# Reading a Nanobody Interface on a Cytoplasmic Protein from Archangium

At the centre of this site is a glycine. It has no side chain to grip, so a binder can meet it only through its backbone or by resting against its bare surface. Around it lie nonpolar strands, a few charged residues and a loop rich in proline and valine.

The target is a cytoplasmic protein from Archangium, possibly one domain of it. The binder is a nanobody, a single antibody domain that reaches its target mainly through three loops, CDR1, CDR2 and CDR3. Both chains are numbered sequentially.

Target sequence: MFRRVRLNRMLGLGVVALAGLLTACGGELPQGGTAELASSAAALEAETARPKAMIVYSPKGKVSDDGFVNLGAPENLGGEVLEGNPQIFARIDYARGPVAAGLFKATKGKIRIHFPFTEHATILEGEVTLTDEAGNTHKYKAGDSYFIRQGQVILWEVKGKEVIKSFFNTVEAP

Starting binder sequence: QVQLVESGGGLVQAGGSLRLSCAASGSLFDYFLVGWYRQAPGKQRELVAAILLPRVLNYADSVKGRFTLSRDNAKNTVYLQMNSLKPEDTAVYYCNVFGPEEYWGQGTQVTVSS

Co-folded model of the target and the binder:
């Protein structure tokens, strides 16, 4: 505001980005001005703190074992083992509130899963056969993707050594 | 970096109760998994109870119905309420958070006498 600049010219007042926010004259300084400024500052801080490098999930090569954590048997995360002795592993690349992204690995076996989150995933290595509650069965290979809603019951079958997927998931708002 | 400090362990008679606390130096909301593991002498560390993302709870079969996991977001603290304790529950209990980084607490001893 030029009028504010005029008022403070001789005193060397520092320029505040649209500092008209500072007065309470007749509600022209918004009641939510500080909340908007705090929200803008928080958004700016989040942007400046974010990673600058993208993460690549490619089905065209071997996925590194780096960063995988062994989560053990599927029962440890609420899965039901129907066949074999499958083991599960995850590498979490991003987590914020209800949202996560990263890699998941499962070894040979058959698991019944009540999906606890809504998930988009792409197979990076190996194959997995999924059967939904409607009886549809699909085999997913490297490069194939699926979308599963929270609450869906899926039969997850790995007949080879293992499958690796990239995923993005969220827990839906109640 | 998040620091995790467990407390609430100790000696208790079989059938008794304990409440473990895990105080974090930062937010627990931004982890894929927040929970408790235990390790008995000569055994592998095993998952006891976990929160997956903000509100999906999972318990080991051996503790279902006896242990209750809860979280106080205002205090950045996770609790494990352990009821109907058995000698088999004797172990060091560790708080864990798992996301892009993984952190462990120092552990707290729980001893259940017969």
């Amino acid at each position: 505001m030029f009028r504010r600049v005029r008022l403070n010219r001789m005193l060397g007042l520092g320029v505040v980005a649209l500092a008209g926010l500072l007065t309470a004259c007749g509600g022209e300084l918004p009641q939510g001005g500080t909340a908007e400024l705090a929200s803008s500052a928080a958004a700016l801080e989040a942007e400046t703190a974010r990673p600058k490098a993208m993460i690549v999930y490619s089905p065209k090569g071997k996925v590194s074992d780096d960063g995988f954590v062994n989560l053990g048997a599927p029962e440890n995360l609420g899965g039901e083992v129907l066949e074999g002795n499958p083991q599960i592993f995850a590498r979490i690349d991003y987590a914020r509130g209800p949202v996560a992204a990263g890699l998941f690995k499962a070894t040979k076996g058959k698991i019944r899963i009540h999906f606890p989150f809504t998930e988009h995933a792409t197979i990076l290595e190996g194959e997995v056969t999924l059967t939904d509650e409607a009886g549809n069965t699909h085999k997913y290979k490297a490069g194939d993707s699926y979308f599963i809603r929270q609450g869906q019951v899926i039969l997850w079958e790995v007949k080879g050594k293992e499958v690796i997927k990239s995923f993005f998931n969220t827990v839906e708002a109640p | 970096q998040v620091q995790l400090v467990e407390s609430g362990g100790g000696l208790v008679q079989a059938g008794g109760s304990l409440r473990l606390s895990c105080a974090a130096s930062g937010s627990l909301f931004d982890y894929f998994l927040v929970g408790w593991y235990r390790q008995a002498p000569g055994k592998q560390r095993e998952l006891v109870a976990a929160i997956l993302l903000p509100r999906v709870l999972n318990y080991a079969d051996s503790v279902k119905g006896r242990f209750t996991l809860s979280r106080d977001n205002a205090k950045n603290t996770v609790y494990l309420q352990m009821n109907s304790l058995k000698p088999e529950d004797t172990a060091v209990y560790y708080c864990n958070v798992f996301g892009p980084e993984e952190y462990w607490g120092q552990g707290t001893q729980v001893t259940v006498s017969s």

The structures are computed, not measured, and every verdict on binding is likewise a calculation, resting on how a structure prediction model rated the interface.

## The starting interface

The glycine is the target's G97. In the starting binder, F29 in CDR1 forms a backbone-to-backbone hydrogen bond with it and also rests its ring there. In CDR3, F98 fills a nonpolar patch made by the target's V69, L71, A90 and I92. Between them, CDR2 runs along L77, P98, P116, F117 and V171.

Each mutant below is built on the best design so far. One that ranks better takes over that role, and its mutations are carried forward; any other is set aside.

## CDR1, CDR2 and CDR3 together

The first mutant is Y31L/F32K/R55L. Y31 lies lightly against the target's A95, F32 packs on I92 and A100, and R55 packs on V171 while its side chain hydrogen-bonds to the backbone of E172. The mutant ranks far worse. The model no longer settles on a believable pose, so there are no new contacts to read. One possible reason is the charge that F32K brings to a nonpolar contact, but the three mutations cannot be separated.

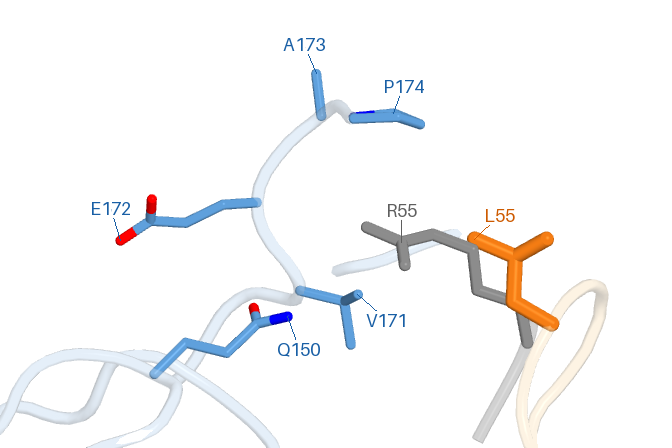
R55L, with the old side chain gray, the new one orange and the target's residues, including V171 and E172, in blue; the variant is laid onto the earlier design's pose. Dashes in these pictures mark polar contacts in a single prediction; only those that persist from model to model count as bonds in the text.

The next mutant carries L53E alone. L53, in CDR2, packs on the target's P98, F117 and V171. The mutant ranks worse. E53 keeps only light contact with G97, P98 and V171, although F32 and L52 both gain contact with F117. In this pose, a charged side chain probably suits the nonpolar surface less well than leucine does.

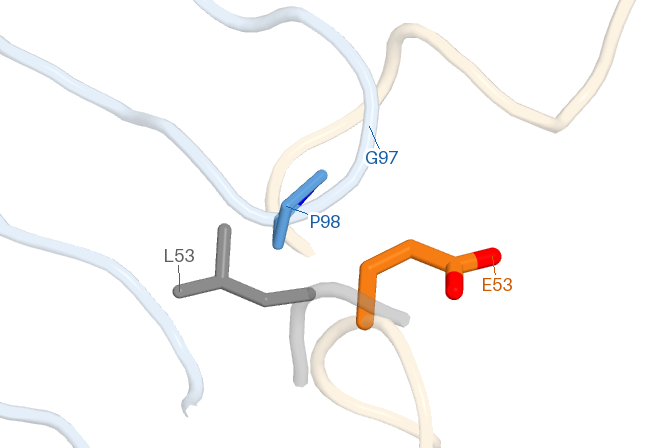
L53E near the target's G97 and P98, with the old binder laid onto the new pose.

R55A/N58D/F98Y touches two loops. R55 has the V171 and E172 contacts already described, N58 uses its side chain to hydrogen-bond to the backbones of N76 and G78 while packing on L77, and F98 sits in its nonpolar patch. This mutant ranks far worse, again without a pose that can be trusted. Alanine is too short to replace arginine's reach, which may contribute, but the share of each mutation is unknown.

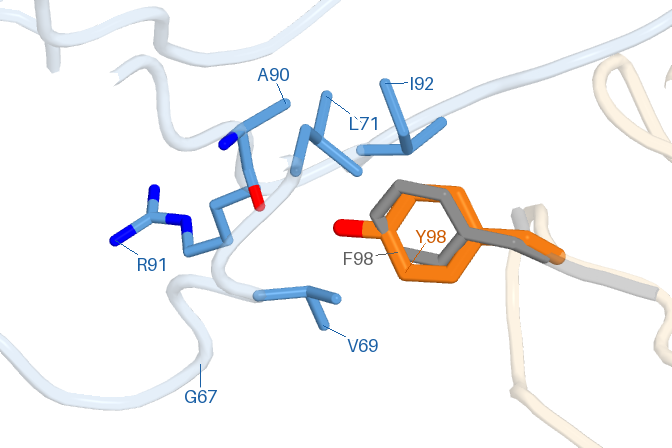
F98Y beside the target's V69, L71, A90 and I92, with the variant laid onto the earlier design's pose.

In D30S/P54Y/N58Y, the old residues are D30, which packs on the target's R96; P54, on G97 and P98; and N58, with the contacts just given. The mutant ranks far worse. The binder takes up a different pose in which S30 and Y54 have no lasting target contact and Y58 packs on G78. The bulk of two added tyrosines may be hard to fit here, though no single mutation can be blamed.

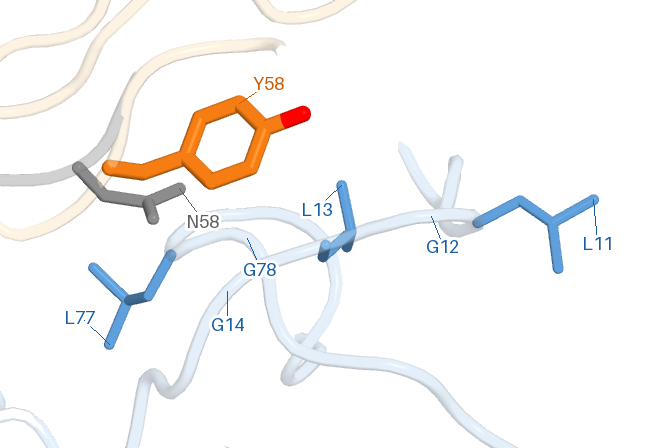
N58Y near the target's L77 and G78, with the old binder laid onto the new pose.

## The CDR1 turn at G97

F29G removes the whole side chain that rests on G97. The mutant ranks better and becomes the best design so far. G29 keeps the backbone hydrogen bond, while F32 and L52 gain contact with F117; F32 loses A100 and R55 loses V171. The likely reading is that the bulky ring was not needed where the backbone already does the work.

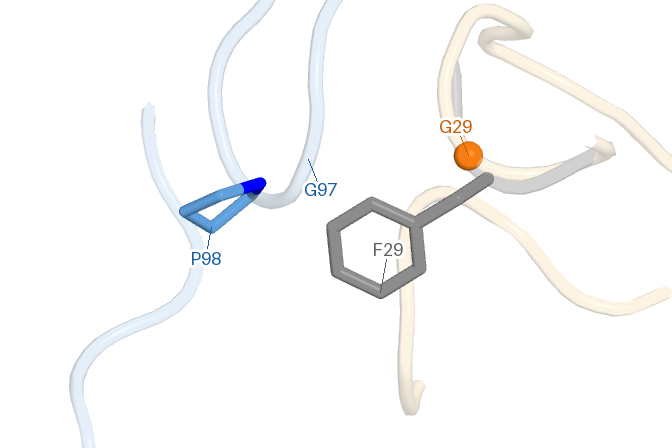
F29G at the target's G97 and P98.

The next mutant, G29D/L53E/P100V, builds on that design. G29 offers only its backbone bond to G97, L53 packs on P98, A100, F117 and V171, and P100, in CDR3, packs on Y94. The mutant ranks better, so all three mutations are carried forward. D29 keeps the backbone bond and adds packing on G97, V100 reaches both D93 and Y94, and E53 only grazes V171. A salt bridge between D30 and the target's R96 is lost. L53E ranked worse alone on the starting design, so its effect may depend on its surroundings; the gain belongs to the set.

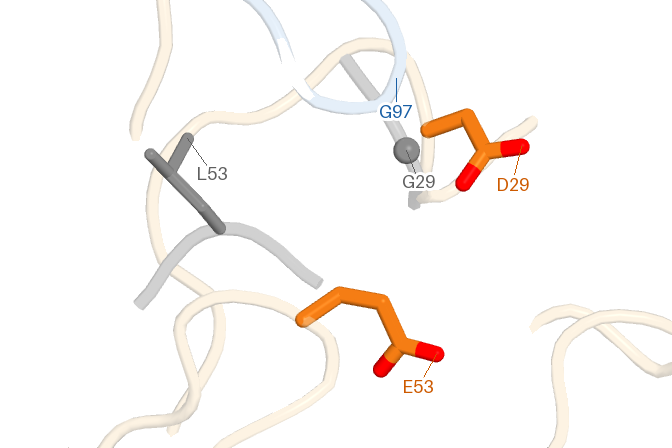
L53E and G29D near the target's G97, with the old binder laid onto the new pose.

Y31D changes the CDR1 residue that lies lightly against A95. The mutant ranks far worse. D31 touches A95 just as lightly, and although P54 gains V171, V100 loses D93. These small changes hardly account for so large a drop; losing the aromatic ring for a charge is a plausible cause.

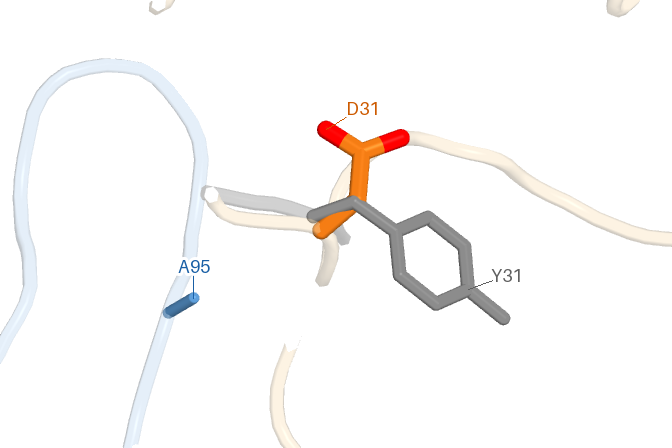
Y31D beside the target's A95.

## The nonpolar patch under CDR3

F98L trims the side chain that packs on V69, L71, A90 and I92. The mutant ranks about level with the best design so far. L98 keeps V69 and I92 but gives up L71 and A90. Leucine is smaller but still nonpolar, which may be enough for this patch.

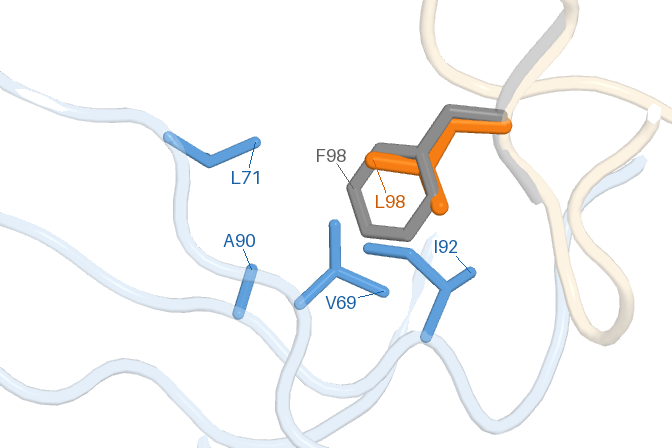
F98L against the target's V69, L71, A90 and I92.

V56I/F98L/E101D repeats that mutation with two others. V56 has no steady target contact in this design, F98 is as before, and E101 lies lightly along R3, R4 and V5. The mutant ranks worse. I56 now packs on P116 and D101 brushes only V5, while L52 loses F117 and V171 and L57 loses L77. Since F98L alone is about neutral, the drop probably comes from the other two mutations or from the combination.

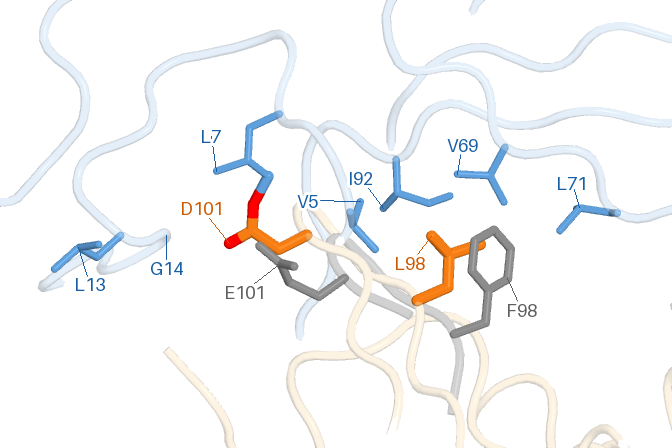
F98L and E101D, with the target's V5, V69, L71 and I92 among the residues drawn.

## CDR1 beside A95 and R96

D30Y replaces an acid that lies lightly against A95 and R96. The mutant ranks about the same. Y30 packs on R96 and hydrogen-bonds to it, yet these added contacts bring no predicted gain. Perhaps they only make up for the lost negative charge beside the arginine.

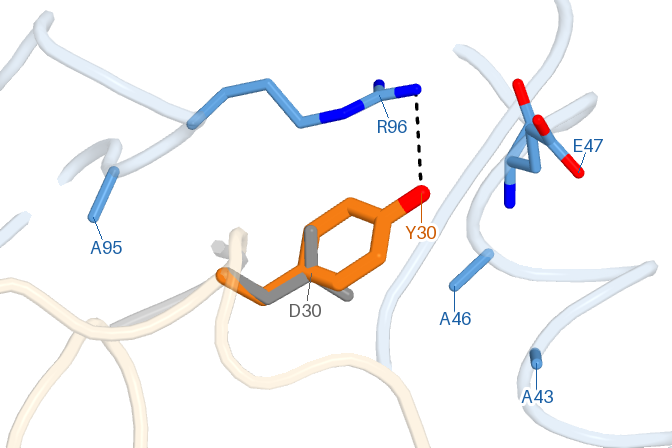
D30Y near the target's A95 and R96, with the old binder laid onto the new pose.

Y31F removes only the hydroxyl from the tyrosine near A95. No real change in rank follows. F31 touches A95 as lightly as before. With Y31D in mind, the aromatic ring seems to matter more here than the hydroxyl.

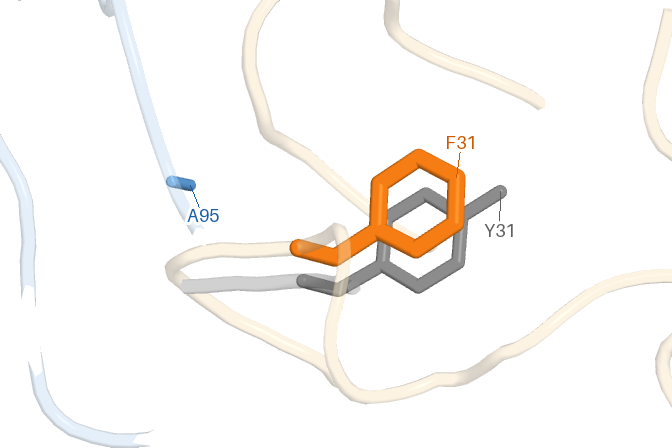
Y31F beside the target's A95.

## The loop edges

L33F/L57F/E102F puts three phenylalanines into three loops. L33 packs on L77, L57 on L77 and P116, and E102 lies lightly against V69. The mutant ranks far worse, and the model offers no dependable pose. Too much added bulk is a reasonable suspicion, but the mutations are not tested apart.

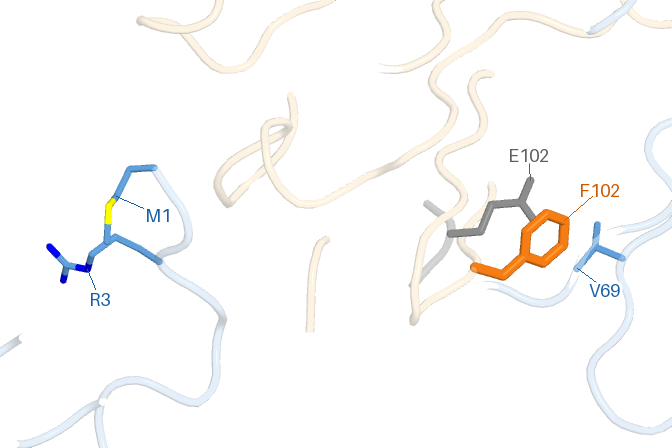
E102F near the target's M1, R3 and V69.

E101Y changes the CDR3 acid that lies along R3, R4 and V5. The mutant ranks about equal to the best design so far. Y101 packs on R3, which may offset the loss of a negative charge near two arginines.

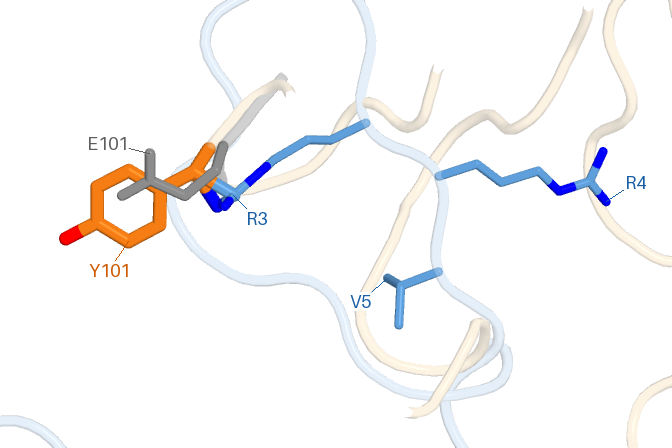
E101Y beside the target's R3, R4 and V5.

## Mixed changes across the loops

In D29E/D30N/L57M, D29 has its backbone bond to G97 and packs there, D30 lies lightly on A95 and R96, and L57 packs on L77 and P116. The mutant ranks worse. E29 keeps the bond but not the packing, N30 sits much as D30 did, and M57 has no steady contact. L52 also loses F117 and V171, while P54 and R55 pick up others. Less nonpolar packing in CDR2 may be the reason.

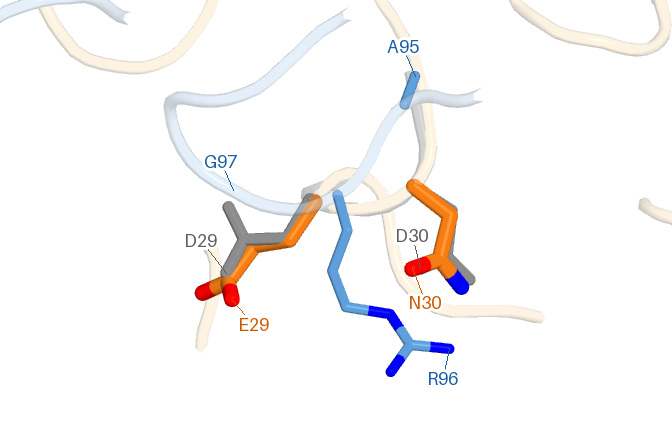
D29E and D30N near the target's A95, R96 and G97.

D29F/V100A/E101D brings back an aromatic residue at 29. D29 has the contacts just described, V100 packs on D93 and Y94, and E101 lies along R3, R4 and V5. The mutant ranks far worse. F29 keeps the bond and packs on both R96 and G97, but A100 only grazes I92 and D101 only R9. Alanine's small size may cost CDR3 its hold, though the three effects remain mixed.

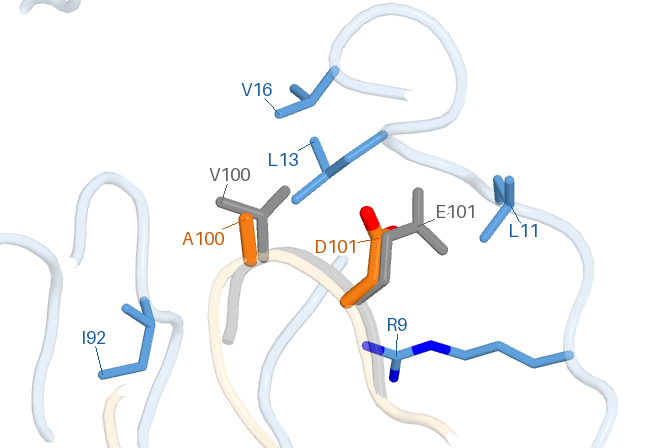
V100A and E101D, with the target's R9 and I92 among the residues drawn; the old binder is laid onto the new pose.

D30H/P54K/E101D starts from D30 lightly on A95 and R96, P54 lightly on V171, and E101 along R3, R4 and V5. It ranks worse. H30 packs on R96, K54 finds no steady partner, D101 barely meets R6, and E53 gains P98 and V171. The contacts give no clear reason for the loss.

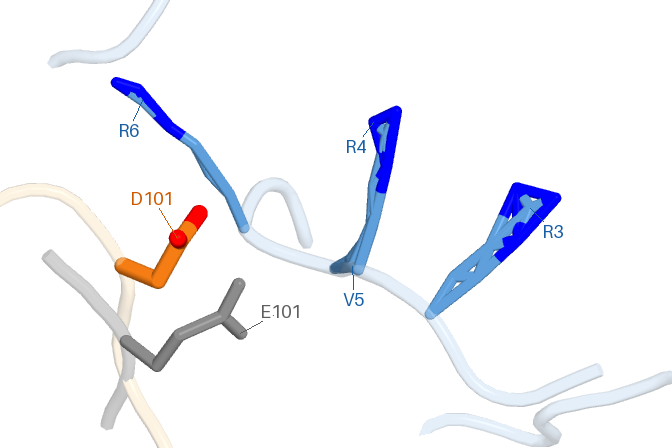
E101D near the target's R3, R4, V5 and R6.

F98Y, now alone, adds a hydroxyl to the ring in the nonpolar patch. The mutant ranks worse. Y98 keeps V69, A90 and I92 and hydrogen-bonds to the backbone of A90, but loses L71, and L33 loses L77. A polar group probably sits poorly in this patch, even with a hydrogen bond.

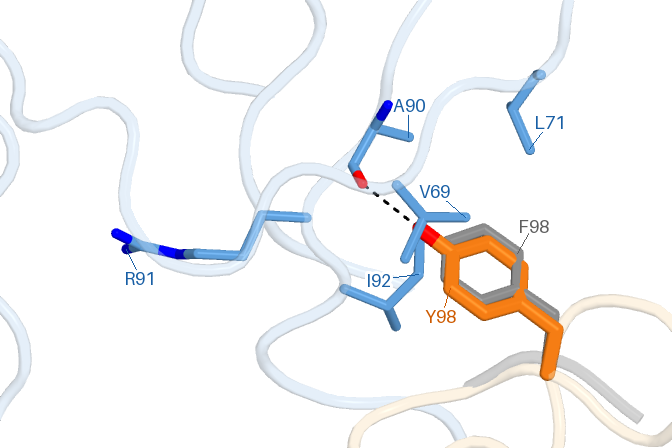
F98Y against the target's V69, L71, A90 and I92.

## The CDR2 tip

P54G changes a residue that only grazes V171. The mutant ranks better and is carried forward. G54 itself does little, lying lightly near G97. Its neighbours change more: E53 gains P98 and A100, and L52 gains L77 but loses P116. F32 loses A100 and L33 loses L77. The smaller glycine may let the loop settle more closely, though the contacts do not prove it.

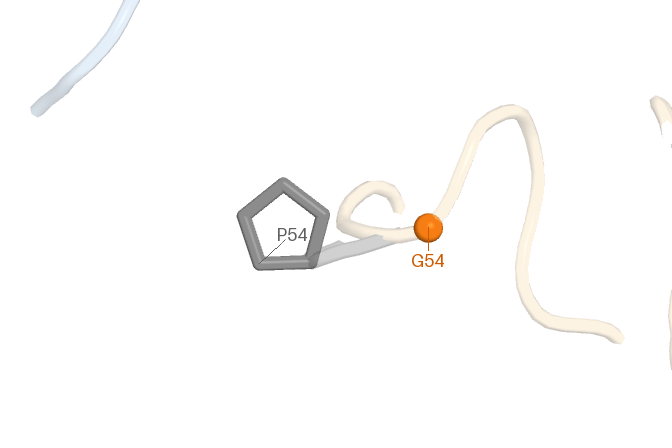
P54G at the tip of CDR2, where no target residue is close enough to be drawn; the old binder is laid onto the new pose.

## The whole interface

This last mutant is the overall best. It differs from the start by F29D, L53E, P54G and P100V, and it ranks far better in the predictions.

Final binder sequence: QVQLVESGGGLVQAGGSLRLSCAASGSLDDYFLVGWYRQAPGKQRELVAAILEGRVLNYADSVKGRFTLSRDNAKNTVYLQMNSLKPEDTAVYYCNVFGVEEYWGQGTQVTVSS

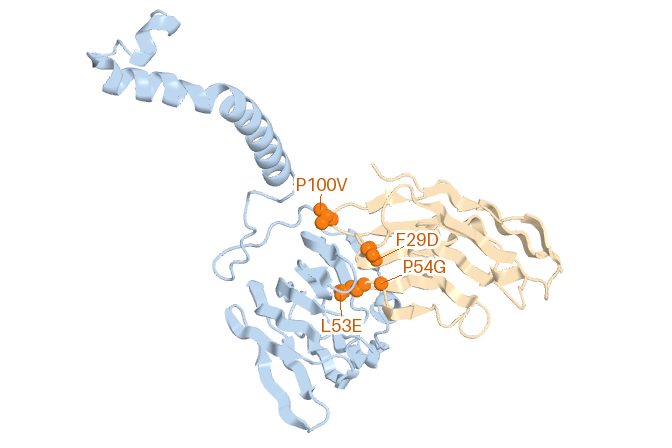
The whole final complex, with the target pale blue, the binder pale orange and the side chains that differ from the start shown as orange spheres.

## What this target wants from a binder

The predictions favor a nonpolar side chain at 98 to fill the patch of V69, L71, A90 and I92. Phenylalanine and leucine rank alike there, and tyrosine ranks worse. At 31 they favor an aromatic ring, with or without its hydroxyl, and disfavor aspartate.

At 29 the backbone bond to G97 persists in every pose that can be read, so a large side chain is not needed: glycine ranks better than phenylalanine, and aspartate is part of the final design. At 54 they favor glycine over proline; tyrosine and lysine appear only in mutants that rank lower.

Other lessons are less certain. R55 and N58 hydrogen-bond to target backbone in the final design, and every mutant that changes either ranks far worse, but always with other mutations present. Keeping both is prudent, as is keeping the leucines at 33 and 57. Valine at 100 came in with a successful set, and the mutant that shortens it to alanine, among other changes, ranks far worse. Glutamate at 53 depends on context: it ranks worse alone at the start, yet in the final design it packs on P98, A100, F117 and V171.

Positions 30 and 101 each tolerate tyrosine without gain. Shortening E101 to aspartate appears only in mutants that rank lower, never by itself. The clearest things to avoid are a polar group in the patch under 98 and a charge in place of the ring at 31.